Designing a nanobody against an (S)-ureidoglycine aminohydrolase cupin domain-containing protein

The target was an (S)-ureidoglycine aminohydrolase cupin domain-containing protein from Pseudomonadota, possibly a single domain of it: MTRETILKFGTVEHADAGDLAGWIVVEGRPTMQTAVQHTTADGKVLSGTWRATPGTYHATYTDYEFVHMIAGRIIITPDGGTPVEVGPGDAFVVEADFKGTWKIIEPVTKHFVVRVG

The starting binder was this nanobody, numbered sequentially rather than by an antibody scheme: DVQLVESGGGLVQPGGSLRLSCAASGFTFDDYSMGWFRQAPGKEREFIGAIFKDSGSAYYAVSEKGRFTISRDNSKNTLYLQMNSLRPEDTAVYYCAAARGGPYISDHEGYYDYWGQGTLVTVSS

Computed backbone of the complex, before any changes:
């Protein structure tokens, strides 16, 4: 059978309730859920849905990430840098060397694409 | 050279328990997320779960129903799979795998860079 080449994201298939690697709670009691809904055949590009509740994480990135915000409000502050606020409909990139805080003000749903490596 | 060597497989009765180990060498164990897969006869290899490199939090396939626990001991470069309440359908070759990957874990085989040779688990009366 030929592999499908158009894959619509529908119902979340995997809901991981654990924190992502490199993410540490620094304020409040946020939780997150992650569903990786597609992985390329070489395993290097991951796409899916991330949800989180209010609170603050410090995040240390090692990979490029593209984000499209579906719902919620976040203030993202690079260490030593200027805060950036994002909300529904915004799209942004987190560079692979990002270190900083994600202050989740309203419950978040985002789609993401990560390139590993 | 990277090596992943599974051990602890064998014959076990239904309802029993088994603990698998995966000894890793040839890479900085702490920098890798680790996963467990299995392949039953005549079936495709399926994801069981994985454990994050930084937090040590584990992520499980929905189908596992809480019977399996993944843990790691970074001081021994060893990954573990504790399997409880075993059933005949758990009969499979069990593989460990390692991925350098970023903050997310994937259930896709292609995500994992290194693989062990597997250990056979047979659940039968």
């Amino acid at each position: 059978m030929t592999r499908e080449t158009i894959l619509k994201f529908g119902t979340v298939e995997h809901a991981d309730a654990g924190d992502l690697a490199g993410w540490i709670v620094v304020e409040g009691r946020p939780t997150m859920q992650t569903a990786v809904q597609h992985t390329t055949a070489d395993g290097k590009v991951l796409s899916g849905t991330w949800r989180a509740t209010p609170g603050t994480y410090h995040a240390t990135y090692t990979d490029y990430e593209f984000v499209h915000m579906i719902a919620g409000r976040i203030i993202i502050t690079p260490d030593g840098g200027t805060p950036v606020e994002v909300g529904p409909g915004d799209a942004f990139v987190v560079e692979a060397d990002f270190k900083g805080t994600w202050k989740i003000i309203e419950p978040v749903t985002k789609h993401f694409v990560v390139r590993v490596g | 050279d990277v090596q992943l060597v599974e051990s602890g497989g064998g014959l076990v009765q239904p309802g029993g328990s088994l603990r698998l180990s995966c000894a890793a060498s040839g890479f900085t164990f702490d920098d890798y997320s680790m996963g467990w897969f299995r392949q039953a006869p005549g079936k495709e290899r399926e994801f069981i779960g994985a454990i994050f490199k930084d937090s040590g939090s584990a992520y499980y396939a929905v189908s596992e129903k809480g019977r399996f626990t993944i843990s790691r001991d970074n001081s021994k470069n060893t990954l573990y799979l504790q399997m409880n309440s075993l059933r005949p359908e758990d009969t499979a070759v069990y593989y460990c795998a390692a991925a350098r990957g970023g903050p997310y874990i994937s259930d896709h085989e292609g995500y994992y860079d290194y693989w062990g040779q597997g250990t056979l688990v047979t659940v039968s009366s």

Every structure and outcome described here came from computational prediction, and none was measured.

1. The first design made the swap D54V in the binder's CDR2, where the aspartate lay against target A21 and hydrogen-bonded to the backbone of target G22. It ranked far lower than the starting sequence, which remained the incumbent. The variant could not be placed reliably on the target. A valine side chain cannot accept a hydrogen bond, so losing the link to G22 was a plausible cause.

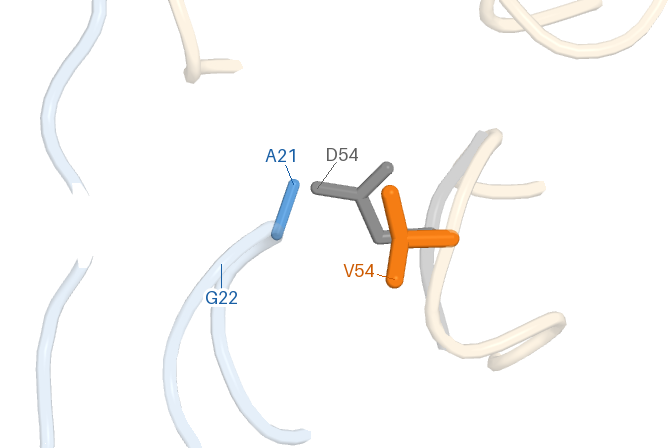
D54V overlaid on the earlier pose near target A21 and G22, with the old side chain gray, the new one orange and target residues blue. Dashes in these pictures mark polar contacts in a single prediction; some don't hold up in repeat predictions, and the text doesn't count them.

2. Next came D54N/Y111V, which changed the same aspartate together with a CDR3 tyrosine that rested on target L46 and V116. By the score, this pair was far inferior to the incumbent, and it gave no dependable model of the complex. Asparagine kept the shape of aspartate without its charge, while valine offered much less hydrophobic surface than tyrosine. Either swap, or both, could have been responsible.

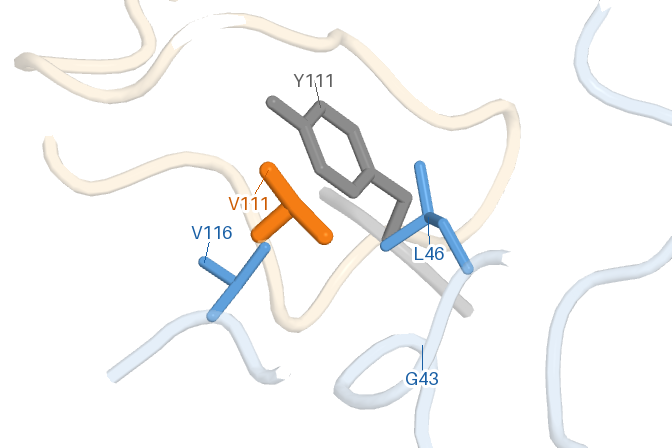
The Y111V swap, with target G43, L46 and V116.

3. Y104K replaced a CDR3 tyrosine that nestled among target L20, T34, E65, F112 and V114 and hydrogen-bonded to target E65 and K110. The design ranked far below the incumbent, with no trustworthy binding geometry. Tyrosine seemed well matched to this site, offering a ring to the nonpolar residues and a hydroxyl to the charged ones. Lysine might have paired with E65, but it lacked the ring and risked repelling K110.

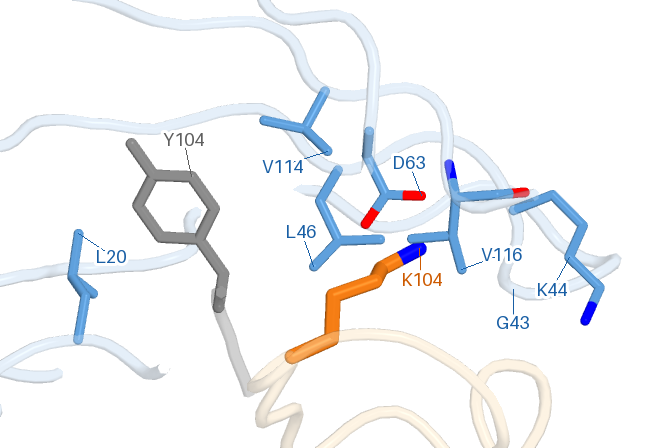
Y104K overlaid on the earlier pose, with target L20, G43, K44, L46, D63, V114 and V116.

4. Y104Q/G110Y exchanged that tyrosine for glutamine and enlarged a CDR3 glycine that only grazed target A41, D42 and G43. The result was far inferior by the score, and the binder's placement was uncertain. Glutamine could still form hydrogen bonds but probably could not fill the space left by the ring. The new tyrosine might also have crowded the target loop, and the two effects could not be separated.

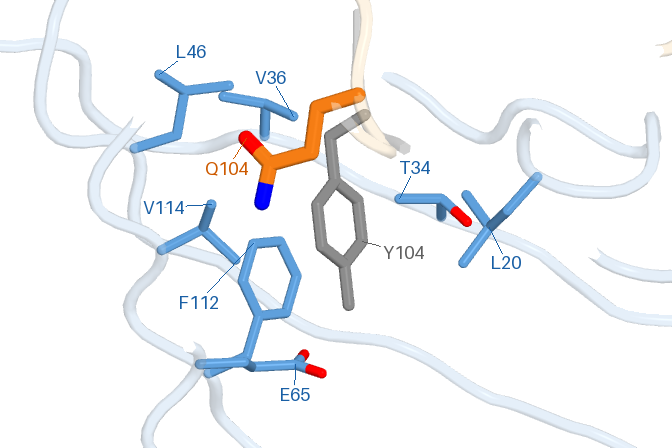
Y104Q overlaid on the earlier pose, with target L20, T34, V36, L46, E65, F112 and V114.

5. G101S/G102S altered neighboring glycines in CDR3. The first brushed target D63 and V116, and the second hydrogen-bonded through its backbone to target D63. This design ranked about level with the incumbent and was not kept. Binder S101 skimmed target A21, T62 and D63, binder S102 hydrogen-bonded to D63, and binder S57 gained a hydrogen bond to the backbone of target A17. Retaining a link to D63 may have been why the pair was tolerated.

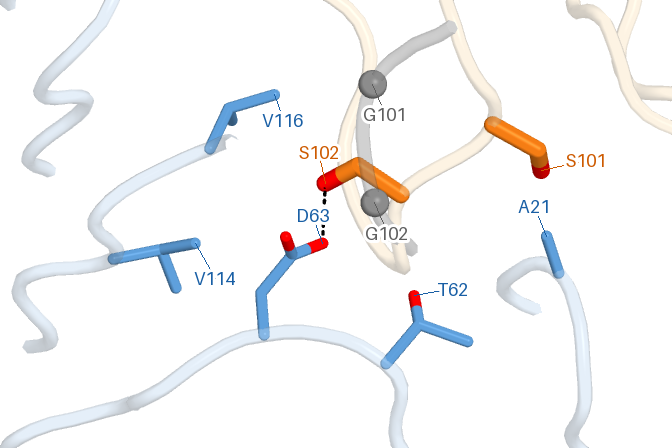
G101S and G102S, with target A21, T62, D63, V114 and V116.

6. P103R changed a CDR3 proline that leaned on target L20 and shared a backbone-to-backbone hydrogen bond with target A21. The ranking was essentially unchanged, so the incumbent stayed. The arginine reached target L20, W23 and Y61 and formed a salt bridge with target E65. However, the bond to A21 disappeared, as did the packing of binder Y104 against target E65 and of binder S106 against target L46. The gains and losses apparently cancelled.

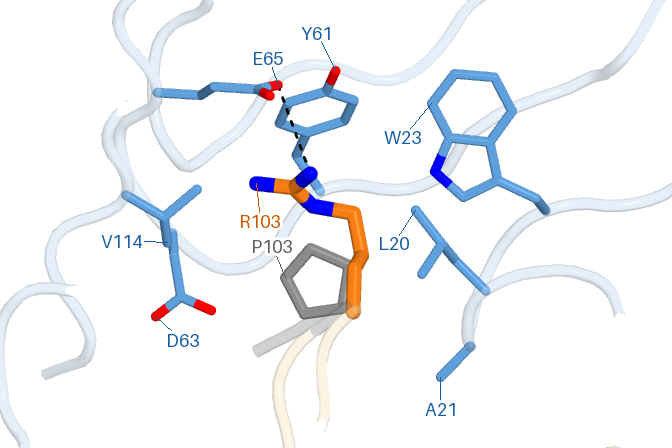
P103R, with target L20, A21, W23, Y61, D63, E65 and V114.

7. Y104L returned to the binder tyrosine that sat by target L20, F112 and V114 and bonded to target E65 and K110. The leucine design ranked far lower, and no convincing complex emerged. Hydrophobic character alone was evidently insufficient here. Leucine is shorter than tyrosine and has neither a flat ring nor a hydroxyl, so it probably could not satisfy both the nonpolar and the charged parts of the site.

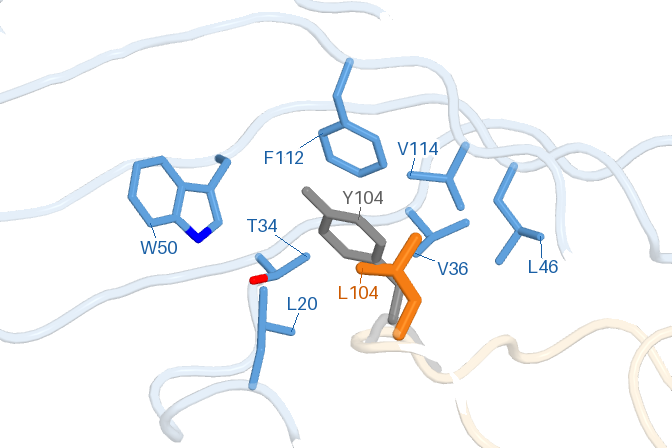
Y104L, with target L20, T34, V36, L46, W50, F112 and V114.

8. Y59L/Y104W put tryptophan at that same site and also replaced a CDR2 tyrosine that touched target D16. The score placed it far below the incumbent, and its docking was unresolved. Tryptophan is aromatic, but it is bulkier than tyrosine and cannot reproduce the hydroxyl's bonds. That reading agreed with the other swaps at binder position 104, although Y59L could have contributed too.

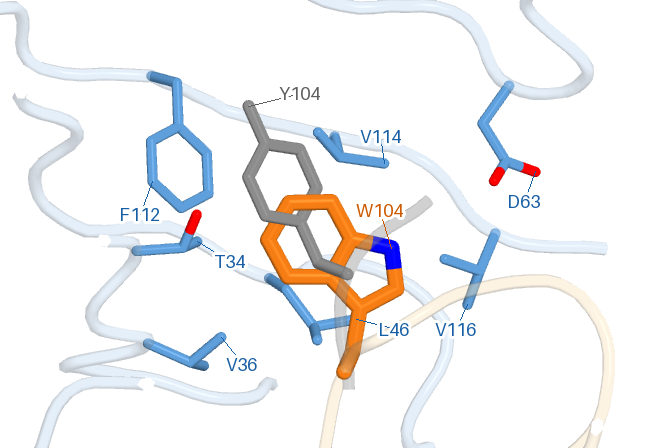
The Y104W swap, with target T34, V36, L46, D63, F112, V114 and V116.

9. K53R changed a CDR2 lysine that had no consistent contact with the target. This design ranked higher and became the incumbent. The arginine settled against target A21, a contact that binder D54 gave up. Nearby, binder F52 gained contacts with target A17 and D19, and binder S55 hydrogen-bonded to D19. Since the charge was unchanged, the benefit probably came from arginine's longer reach and flat end, which may have reseated CDR2 along this target loop.

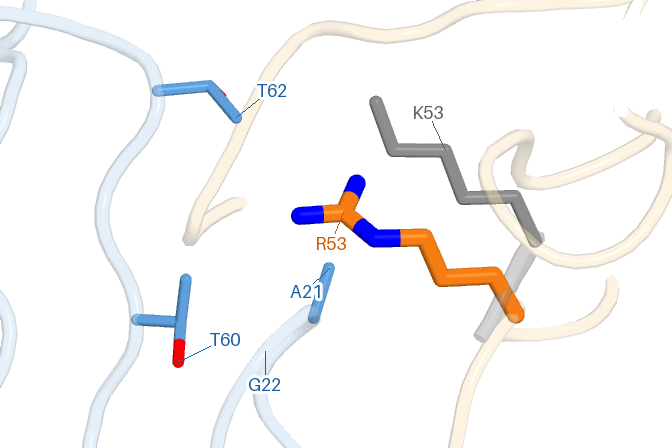
K53R, with target A21, G22, T60 and T62.

10. On the K53R background, H108T replaced a CDR3 histidine lying against target T39 and G43. It was inferior by the score and was set aside. The threonine touched target T39 and A41, while binder Y104 gained packing with target V36 and binder S106 with T39. In CDR2, however, F52 lost target D19 and A21, and S55 lost its bond to D19. Those more distant losses may have outweighed the local gains.

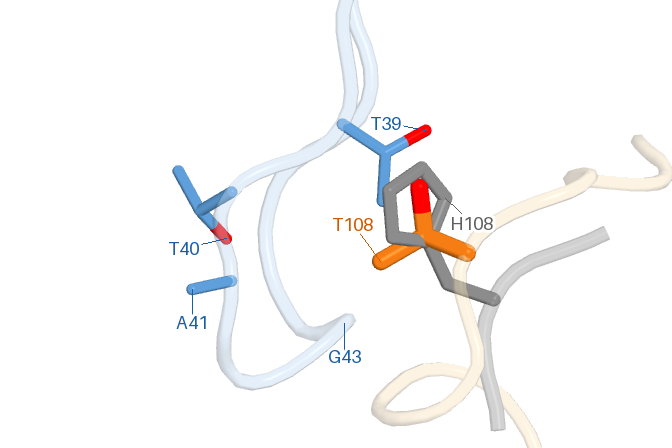
H108T, with target T39, T40, A41 and G43.

11. G101S was then tried as a single swap, at a binder glycine that made only glancing contact with target A21, T62, D63 and V116. It ranked lower than the incumbent. The serine pressed against target V116, and binder Y59 lost a contact with target A17. A side chain here may have nudged the binder out of position. Because G101S/G102S had been neutral in the starting sequence, the cost seemed to depend on the surrounding residues.

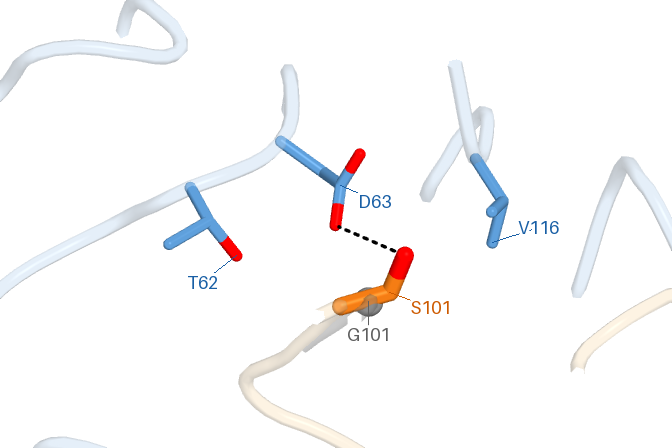
G101S, with target T62, D63 and V116.

12. F52G removed a CDR2 ring that spread across target A17, D19, L20 and A21. By the score, the design was inferior to the incumbent. Glycine made no lasting contact, binder S55 and S57 lost their hydrogen bonds to target D19, and binder Y59 parted from target A17. The phenylalanine probably both covered the target loop and helped hold its own neighbors in place.

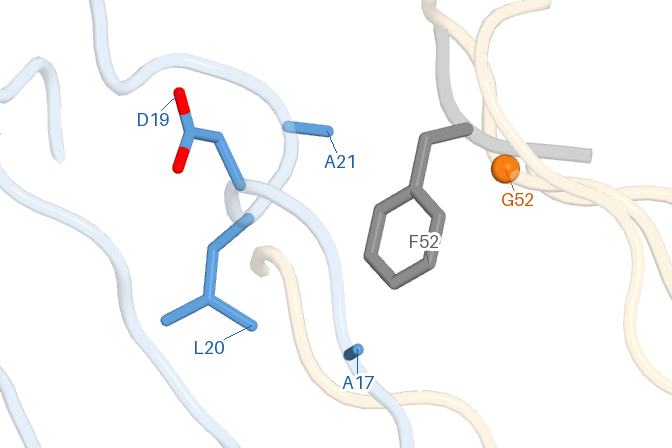
F52G, with target A17, D19, L20 and A21.

13. P103Q/H108T changed two CDR3 residues. The proline touched target L20 and Y61 and had its backbone bond to target A21, while the histidine met target T39 and G43. The pair proved superior by the score and joined K53R in the incumbent. Binder Q103 preserved the proline's contacts and added a hydrogen bond to the backbone of target D63, and binder T108 stayed on T39. Binder S57, Y104 and S106 gained packing with target G18, V36 and T39, respectively, although binder F52 lost target A17 and D19 and binder S55 lost its bond to D19. H108T alone had ranked lower on the same background, so the gain pointed to glutamine, by itself or in cooperation with threonine. Unlike the earlier arginine, it added a polar interaction without sacrificing the bond to A21.

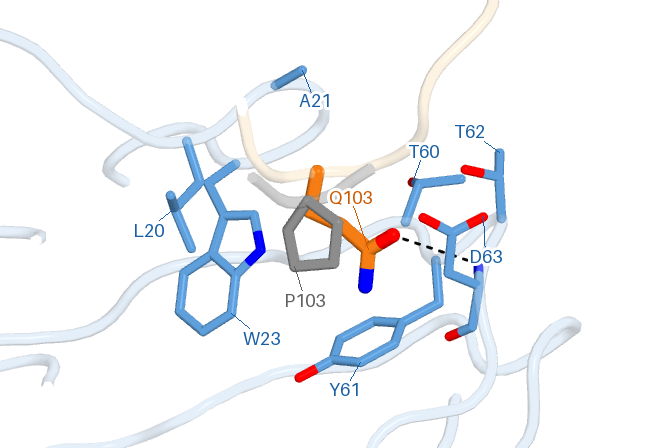
The P103Q swap, with target L20, A21, W23, T60, Y61, T62 and D63.

14. Y111Q replaced the CDR3 tyrosine that, in this incumbent, rested on target L46. The design ranked far lower. Glutamine still reached L46, but binder G102 lost its backbone bond to target D63, and binder Y104 lost touch with target V36. A broad ring probably suited the leucine better than a polar amide did, and it may have braced the rest of CDR3. The earlier design containing Y111V was consistent with this view.

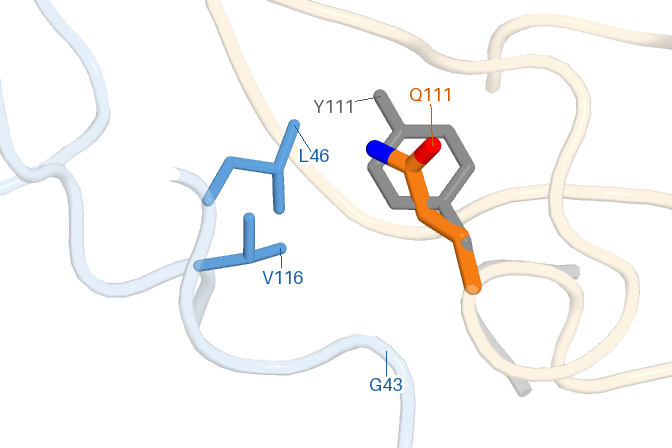
Y111Q, with target G43, L46 and V116.

15. D54F revisited the CDR2 aspartate, which at this stage contacted target A21 and hydrogen-bonded to the backbone of target G22. The score judged it far inferior to the incumbent. Phenylalanine lay against G22 without the hydrogen bond, and binder S57 lost its contact with target G18. With both valine and phenylalanine faring badly as single swaps, the likely requirement was a small polar group able to engage the target backbone.

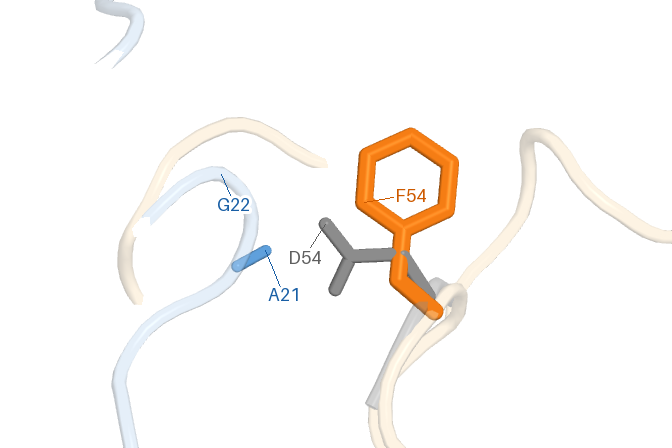
D54F, with target A21 and G22.

16. S106G/T108K changed two CDR3 residues that both touched target T39. The serine also hydrogen-bonded to T39 and contacted target L46. This design ranked below the incumbent. Binder G106 scarcely reached L46, binder K108 remained against T39, and binder D107 picked up a hydrogen bond to T39. Binder S57 and Y104 lost target G18 and V36, respectively. The substitute bond may not have made up for the serine's close fit, but the lysine could equally have been at fault.

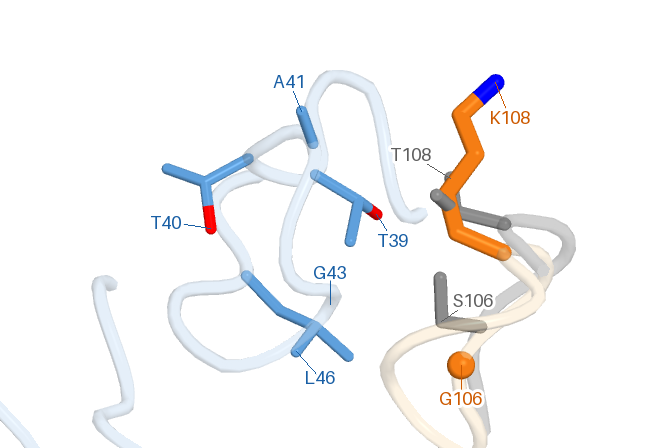
S106G and T108K, with target T39, T40, A41, G43 and L46.

17. S57H replaced a CDR2 serine that sat against target G18. The design ranked higher and took over as the incumbent. Histidine kept that contact, extended to target D16, and hydrogen-bonded to both D16 and the backbone of G18. Its ring probably suited this polar, acidic stretch of loop because it supplied more surface along with nitrogens for hydrogen bonding.

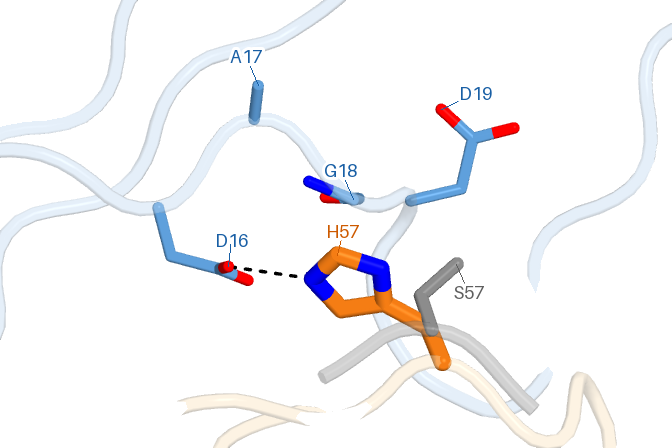
S57H, with target D16, A17, G18 and D19.

The best design overall carried K53R/S57H/P103Q/H108T and ranked far higher than the start, with a confidently predicted interface. Its sequence was: DVQLVESGGGLVQPGGSLRLSCAASGFTFDDYSMGWFRQAPGKEREFIGAIFRDSGHAYYAVSEKGRFTISRDNSKNTLYLQMNSLRPEDTAVYYCAAARGGQYISDTEGYYDYWGQGTLVTVSS

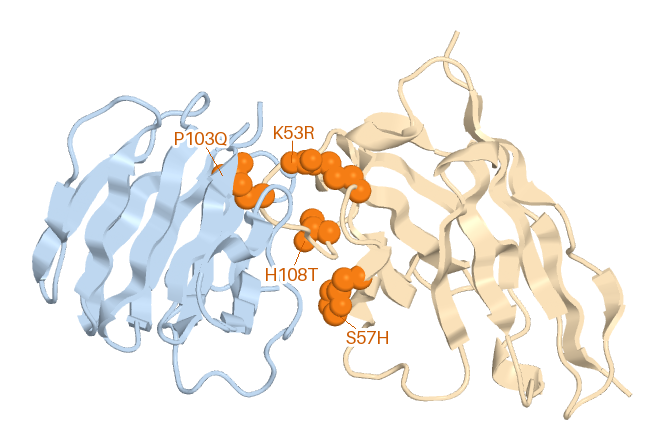
The final complex, with the target pale blue, the binder pale orange and the side chains changed from the start as orange spheres.

In the binder's CDR3, the predictions favored tyrosine at 104, with its ring among target L20, T34, V36, F112 and V114 and its hydroxyl available to target E65 and K110. They also favored tyrosine at 111, over target L46 and V116. Glutamine suited 103, where the final model kept the backbone bond to target A21 and included hydrogen bonds to target T62 and D63. Small polar residues at 106 and 108 met target T39, although threonine at 108 was favored only alongside Q103.

In CDR2, the predictions favored a close fit along the target loop from D16 to G22. That meant phenylalanine at 52 and arginine at 53 against target A21, aspartate at 54 bonded to the backbone of target G22, and histidine at 57 engaging target D16 and G18.

The models argued against replacing binder Y104, putting a hydrophobic residue at 54, removing the rings at 52 or 111, or changing G101 alone to serine. Extra contacts did not always help, and a new salt bridge brought no net gain. Predicted binding improved when these anchors stayed in place and nearby positions took longer polar side chains that reached the target's loops.